# Fitting a minibinder to a hydrophobic patch on ferredoxin

The site on this Nostocales ferredoxin poses a mixed chemical problem. Exposed isoleucine, phenylalanine and methionine side chains form a greasy patch, while polar backbone groups and several lysines lie nearby. A partner that covers the patch must also contend with neighbours that interact well with water.

The target sequence is: MGNIKFVKENKEIIAADGANLRLKAIQNGIDIYTIFGKMTNCGGYGQCGTCIVEVVEGIDNLSPRTDVENKKLKKKPENYRLACQTLVNGPVSVVTKP

The starting binder, a helical protein of 85 residues, is: GFKSLRELFRAMRRIARDTVDRIREDVDDDDDDEKKRRYLRRLARRVRRLVRRNSPNNPRQQQMAREMIKFALDDPDFFIDMFRQ

Co-folded model of the target and the binder:
Amino acid sequence: MGNIKFVKENKEIIAADGANLRLKAIQNGIDIYTIFGKMTNCGGYGQCGTCIVEVVEGIDNLSPRTDVENKKLKKKPENYRLACQTLVNGPVSVVTKP
Amino acid sequence: GFKSLRELFRAMRRIARDTVDRIREDVDDDDDDEKKRRYLRRLARRVRRLVRRNSPNNPRQQQMAREMIKFALDDPDFFIDMFRQ
């Protein structure tokens, strides 16, 4: 169990281990999508690549990057994740819409 | 002008799909980033013109268009994959 800190929003939420980052953000009113991203939202299957977050602390507490993430984020640093593909297993701090 | 965000999005989507189709036809090598970027810069100009003409006083429509252009220019392959369907 650990806190997810949304840096831009200055908000922390508590998540059980294995929590899906996208779902926790949505459930707690965190706007992880741009206006354009909302129009192209794939429902969390990773196909659209629009749920991008930057992990600034606690990257080791996250599930490994998926093959989908490696493909979609190959030109981004390793601390960029797709929230829909990311499970949280401990404390983490993320930046939405980096 | 456009009556809704969705109406503008549909117009921008048409521009995006047309651009991606032309990239698919003209850019055979997935590693030719500069050729892809030339087409995406044309997309950016088309979208900016569309918004300037139809949405001069609508901040949310202007913002959505800027966001689309940013997605396209930051990572062309990401954008191309988004509109291949």

Nothing here is measured in a laboratory: the structures are predicted, and each effect is judged from the computed interface. Each mutant is compared with the parent, meaning the best design so far, and its substitutions are carried forward only if it improves on that parent.

## Helix 3 and the loop before it

With phenylalanine in place of Met68, predicted binding worsens sharply. In the parent, this helix 3 methionine lies against target Phe36, whereas the mutant cannot be placed on the target with confidence. A rigid ring may not fit a space that a flexible methionine can, though there is no reliable structure to confirm this.

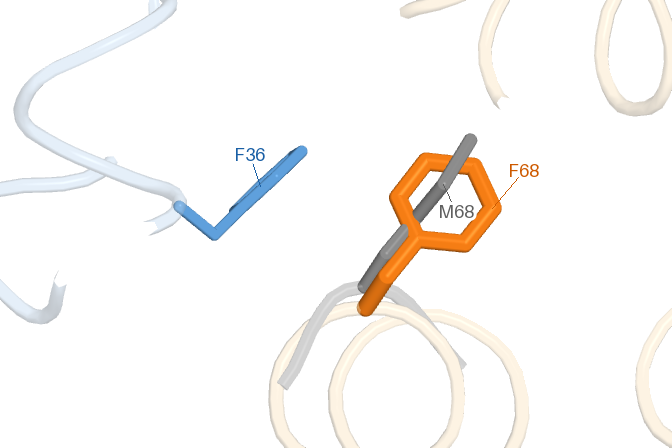
Phenylalanine in place of Met68 beside target Phe36, with the old side chain gray, the new one orange and the target blue. Here and below, any dashes link polar atoms that lie close in one sampled model; a bond that most other predictions lack is treated as absent in the text.

The next mutant has phenylalanine in place of Gln61, and the computed verdict is neutral for binding. This position is also on helix 3, but neither side chain keeps in touch with the target, so the ring presumably has no surface there to bury.

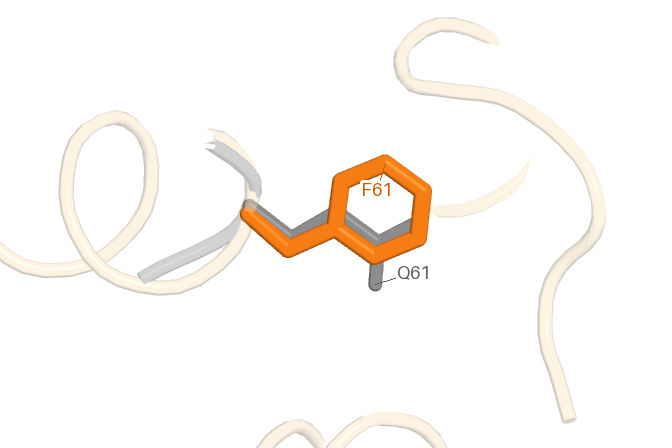
Phenylalanine in place of Gln61, with no target residue near enough to draw.

If you put alanine in place of Pro56, predicted binding stays put. Removing a proline generally loosens the backbone, but this loop position makes no lasting contact with the target in either form.

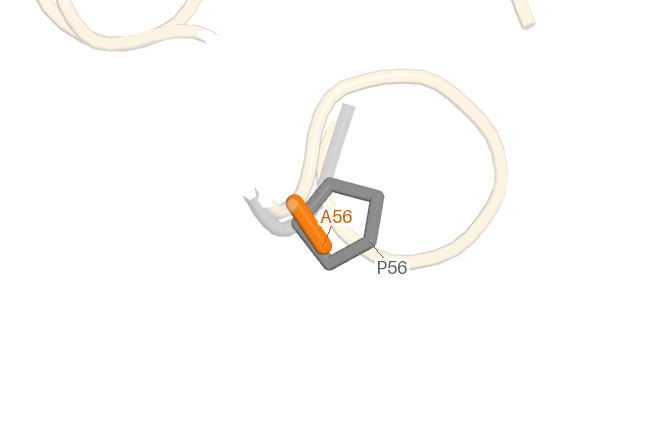
Alanine in place of Pro56, with no target residue within drawing range.

## Helices 1 and 4

Combining tyrosine in place of Phe9, arginine in place of Glu25 and isoleucine in place of Phe78 appears to boost modelled binding, and this mutant becomes the parent. On helix 1, Tyr9 covers target Phe36, Met39 and Thr40 just as phenylalanine does, while position 25 has no steady partner on the target before or after. On helix 4, Ile78 keeps the contact with target Gly49 and adds one with Lys72, whose long hydrocarbon stem can suit an aliphatic neighbour. Binder Arg6 also comes to rest on target Met39. The extra packing may explain the gain, but no single substitution can take the credit.

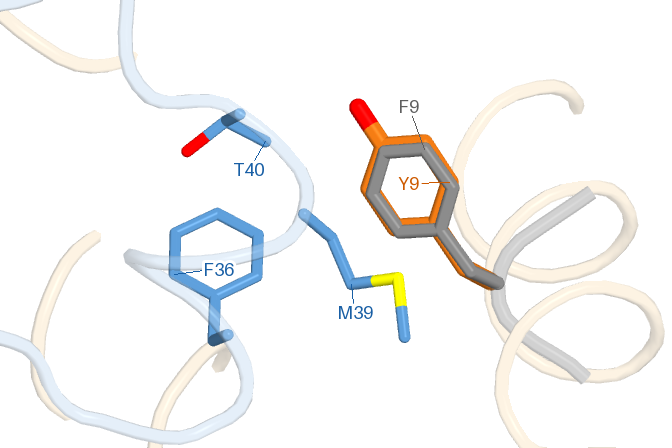
Tyrosine in place of Phe9, with target Phe36, Met39 and Thr40.

## Helix 3 opposite target Ile35

With histidine in place of Glu67, the binder is predicted to hold the target more loosely. The glutamate lies against target Thr34 and Ile35 and hydrogen-bonds to the backbone of Ile35 and Phe36. Histidine keeps the packing but loses the bond to Phe36, probably because an imidazole cannot span neighbouring backbone NH groups as a carboxylate can. Binder Arg6 also leaves target Met39, and a salt bridge from binder Asp81 to target Lys72 disappears. New contacts with target Thr50, Lys75 and Lys76 do not make up the difference.

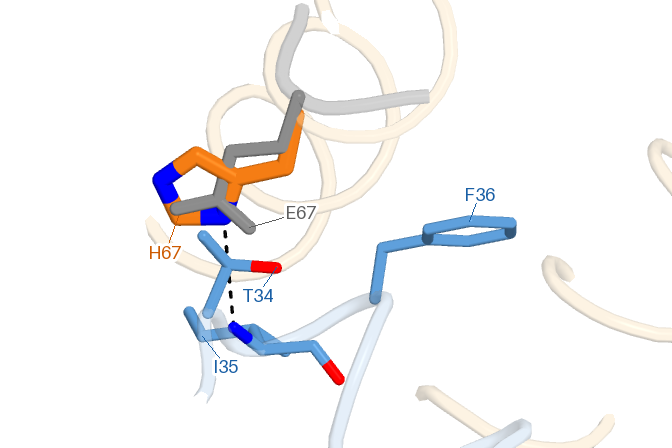
Histidine in place of Glu67, with target Thr34, Ile35 and Phe36.

For this binder, glutamate in place of Met64 greatly hinders predicted binding. The methionine nestles among target Ile35, Phe36 and Met39, and the mutant yields no trustworthy bound arrangement. The likely cost is stripping water from a charged group to set it among nonpolar side chains.

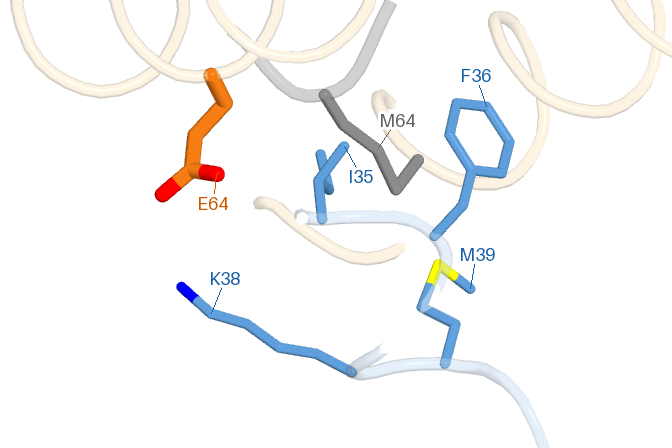
Glutamate in place of Met64, with target Ile35, Phe36, Lys38 and Met39.

## Facing the target's lysines

With asparagine in place of Asp75, predicted binding improves, and the substitution is carried forward. This residue, in the loop between helices 3 and 4, trades a salt bridge with target Lys76 for a hydrogen bond. Binder Asp74 gains a backbone hydrogen bond to the same lysine and binder Phe71 reaches target Thr50, while binder Arg6 leaves target Met39. Exposed salt bridges are often worth little, and the neutral amide may let this whole stretch settle more favorably.

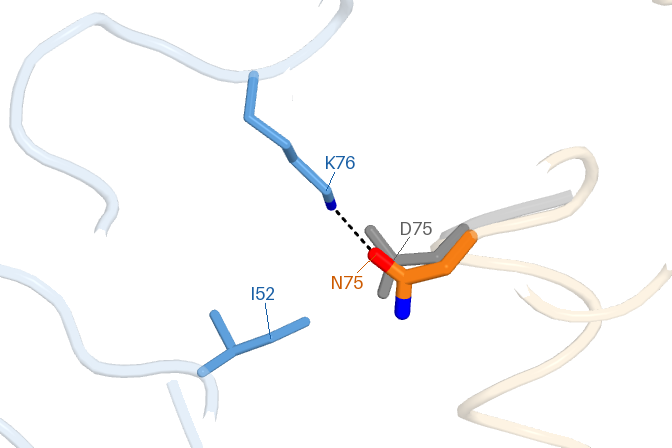
Asparagine in place of Asp75, with target Ile52 and Lys76.

For aspartate in place of Ile78, the computed verdict is destabilizing for binding. Aspartate still touches target Lys72 but loses Gly49, and binder Asn75 loses its hydrogen bond to target Lys76. An acid beside a lysine looks attractive on paper, yet this position seems better served by nonpolar bulk.

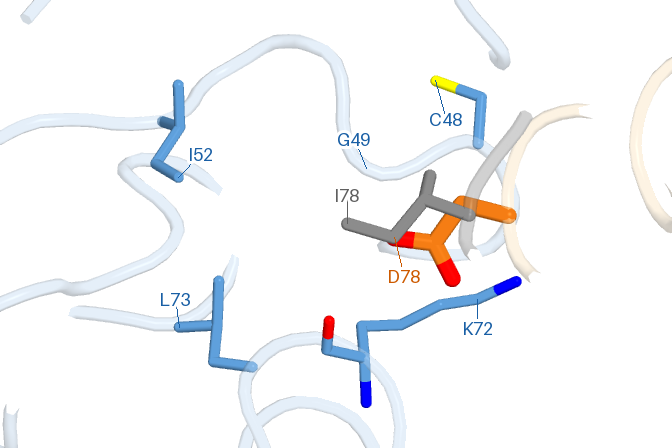
Aspartate in place of Ile78, with target Cys48, Gly49, Ile52, Lys72 and Leu73.

## Around target Ile35 and Phe36

If you put leucine in place of Arg60, binding is expected to stay where it is. Either side chain only grazes target Ile35 from helix 3, apparently too lightly for the change in chemistry to matter.

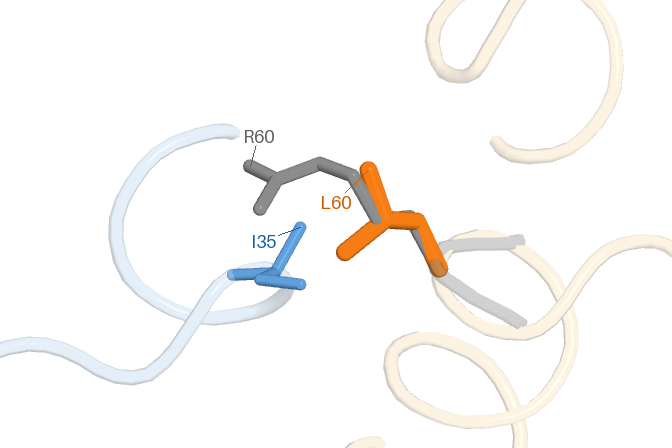
Leucine in place of Arg60, with target Ile35.

Together, valine in place of Met68, serine in place of Phe71 and tyrosine in place of Asp74 appear to compromise modelled binding severely. Val68 still meets target Phe36, and Tyr74 retains the backbone hydrogen bond to target Lys76. The small serine, however, gives up the ring's contacts with target Phe36 and Thr50, although binder Met82 now reaches Thr50. Losing the ring is a plausible cause, but this mutant does not separate the three helix 3 changes.

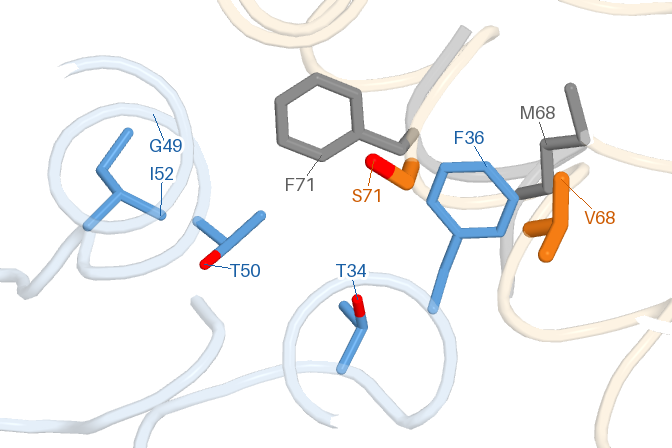
Serine in place of Phe71 and valine in place of Met68, with target Thr34, Phe36, Gly49, Thr50 and Ile52.

With phenylalanine back in place of Tyr9, the mutant is predicted to bind much like the parent. Both rings cover target Phe36, Met39 and Thr40, so the hydroxyl seems dispensable. This hints that the earlier three-substitution gain owes more to its other changes. Tyr9 stays in the parent.

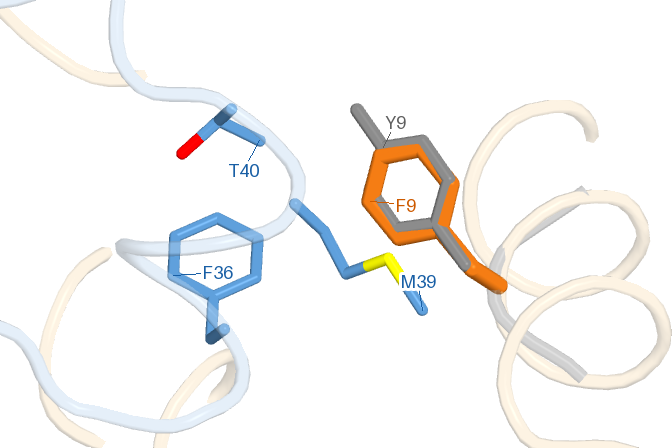
Phenylalanine in place of Tyr9, with target Phe36, Met39 and Thr40.

The combination of leucine in place of Glu67, tryptophan in place of Met68 and tryptophan in place of Met82 hinders predicted binding. Leucine cannot make glutamate's hydrogen bonds to the target backbone, and lies instead against target Tyr33, Phe36 and Lys97. Trp68 stays on target Phe36, while Trp82 on helix 4 leaves it, keeps Thr40, and reaches Thr50 and Cys48, hydrogen-bonding to the cysteine's backbone.

The changes spread further. Binder Lys70 engages target Lys97 but approaches the like charge of target Lys8. Binder Leu5 loses target Ile35 and Met39, and binder Tyr9 loses target Thr40. The bulkier set may shift the binder at the expense of helix 1.

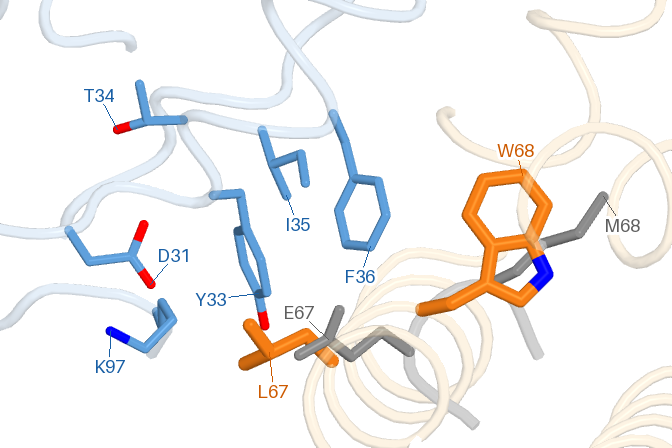
Leucine in place of Glu67 and tryptophan in place of Met68, with target residues including Tyr33, Ile35, Phe36 and Lys97.

With glutamate in place of Tyr9, isoleucine in place of Asn75 and methionine in place of Phe83, predicted binding worsens greatly. Glu9 keeps target Met39 but loses Phe36 and Thr40, and binder Leu5 and Met64 both lose Met39 as binder Arg6 gains it. Ile75 rests on target Ile52, and the hydrogen bonds from binder positions 74 and 75 to target Lys76 vanish. Met83 preserves the contact with target Phe36. Disruption at both the hydrophobic patch and the loop probably contributes, in unknown shares.

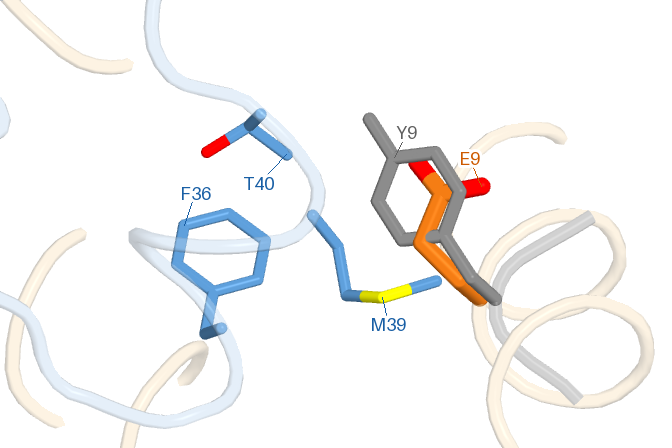
Glutamate in place of Tyr9, with target Phe36, Met39 and Thr40.

## Along helices 3 and 4

Another mutant carries tyrosine in place of Arg60, histidine in place of Asp74 and valine in place of Ile78, and the computed verdict is destabilizing for binding. Tyr60 still brushes target Ile35, His74 keeps the backbone bond to target Lys76, and Val78 still meets target Gly49 and Lys72. These unchanged contacts do not explain the loss.

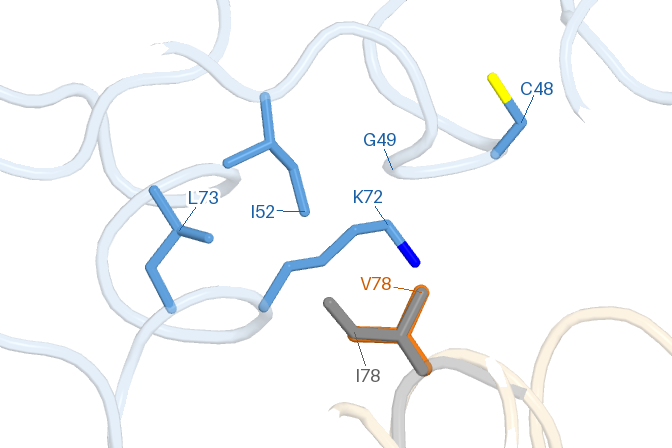
Valine in place of Ile78, with target Cys48, Gly49, Ile52, Lys72 and Leu73.

If you put phenylalanine in place of Met64, predicted binding goes down. The ring touches target Ile35, Phe36 and Met39 as methionine does, and binder Phe79 gains a contact with Phe36. However, binder Leu5 loses target Ile35 and Met39, and binder Tyr9 loses target Phe36. Taken with the glutamate mutant, this suggests that position 64 needs a side chain that is both nonpolar and pliable enough to leave room for helix 1.

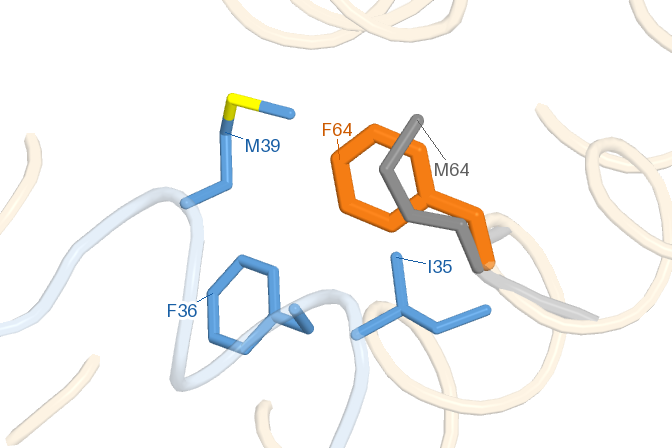
Phenylalanine in place of Met64, with target Ile35, Phe36 and Met39.

## The segment near target Lys76, and helix 1

Alanine in place of Asn75 appears to compromise modelled binding. Its methyl group cannot hydrogen-bond to target Lys76 and finds no other steady partner. Asparagine's advantage over aspartate therefore seems to involve the amide itself as well as the removal of charge.

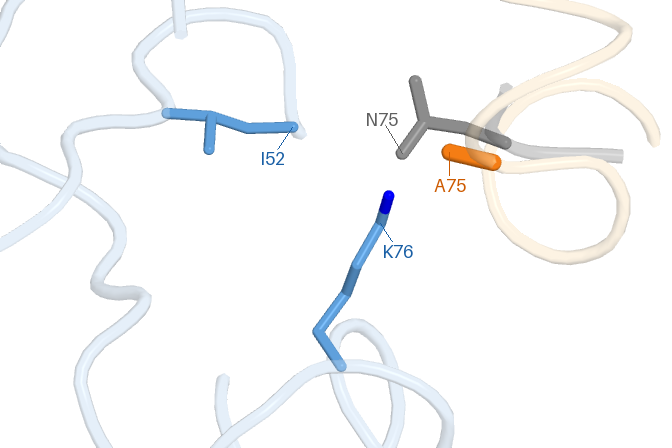
Alanine in place of Asn75, with target Ile52 and Lys76.

With glutamate in place of Asp18, the binder is expected to hold the target about as tightly as the parent does. The substitution preserves the charge at a helix 1 position where neither residue engages the target.

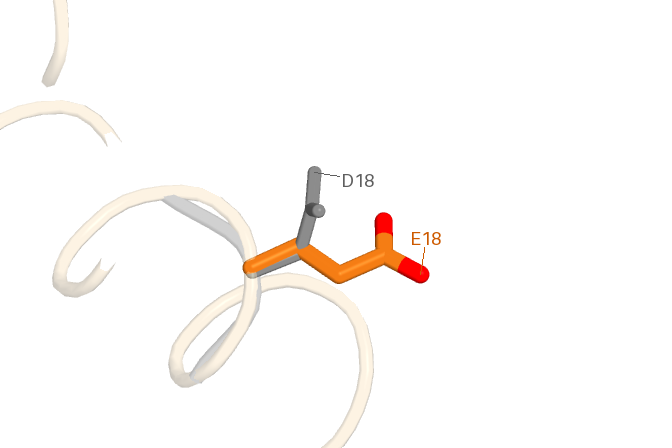
Glutamate in place of Asp18, with no target residue close enough to show.

For this binder, phenylalanine in place of Tyr9, aspartate in place of Asn75 and aspartate in place of Ile78 together hinder predicted binding severely. Phe9 keeps the tyrosine's contacts. Asp75 restores the salt bridge to target Lys76, but Asp78 loses target Gly49 and scarcely reaches Lys72. Binder Phe71 leaves target Thr50, and binder Asp74 loses its backbone bond to target Lys76. Since the ring swap is neutral alone and each aspartate is less favorable in a single comparison, the acids probably compound one another.

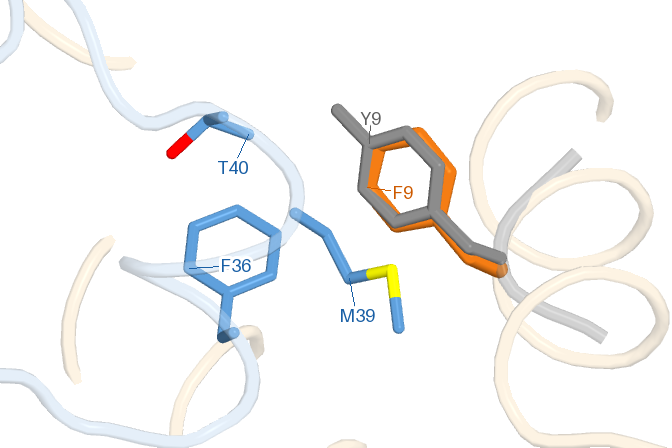
Phenylalanine in place of Tyr9, shown against target Phe36, Met39 and Thr40.

If you put isoleucine in place of Asp74, predicted binding holds steady. The hydrogen bond to target Lys76 comes from the binder's backbone, which would explain why it persists with isoleucine, as it does with tyrosine and histidine. The parent keeps Asp74.

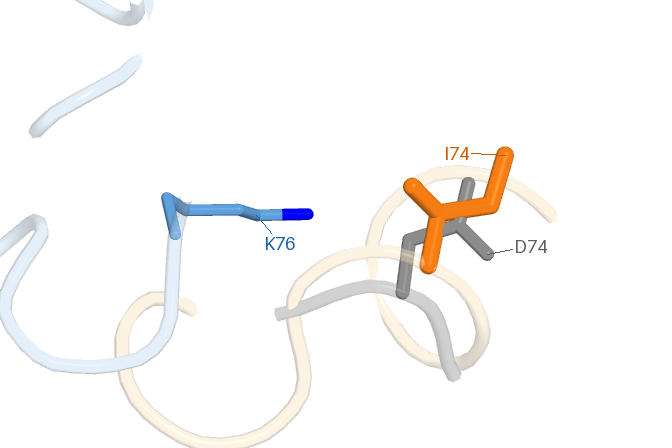
Isoleucine in place of Asp74, with target Lys76.

## The interface as a whole

The best design carries tyrosine in place of Phe9, arginine in place of Glu25, asparagine in place of Asp75 and isoleucine in place of Phe78. Its interface is modelled with confidence, and its predicted binding is far better than that of the starting binder.

Its sequence is: GFKSLRELYRAMRRIARDTVDRIRRDVDDDDDDEKKRRYLRRLARRVRRLVRRNSPNNPRQQQMAREMIKFALDNPDIFIDMFRQ

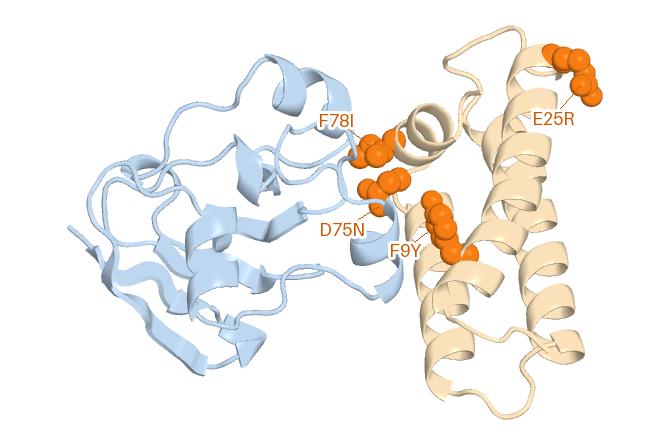
The final complex, with the target pale blue, the binder pale orange and the side chains that differ from the start as orange spheres.

The predictions favor a closely fitted nonpolar surface over target Ile35, Phe36 and Met39. On the binder, that means flexible methionines at 64 and 68 and either tyrosine or phenylalanine at 9, supported by Leu5, Phe71, Met82 and Phe83, whose individual contributions are not isolated. Beside this patch, they favor glutamate at binder position 67 to hydrogen-bond with the target backbone.

Toward the target's lysines, the preferred binder residues are asparagine at 75 and isoleucine at 78, with the backbone of 74 bonding to target Lys76, and binder Asp33 and Asp77 pairing with target Lys75. Binder positions 18, 56, 60, 61 and 74 tolerate the single substitutions tried. The predictions argue against a negative charge in the hydrophobic patch, aromatic rings at 64 or 68, and aspartate at 75 or 78, however inviting the nearby lysines look.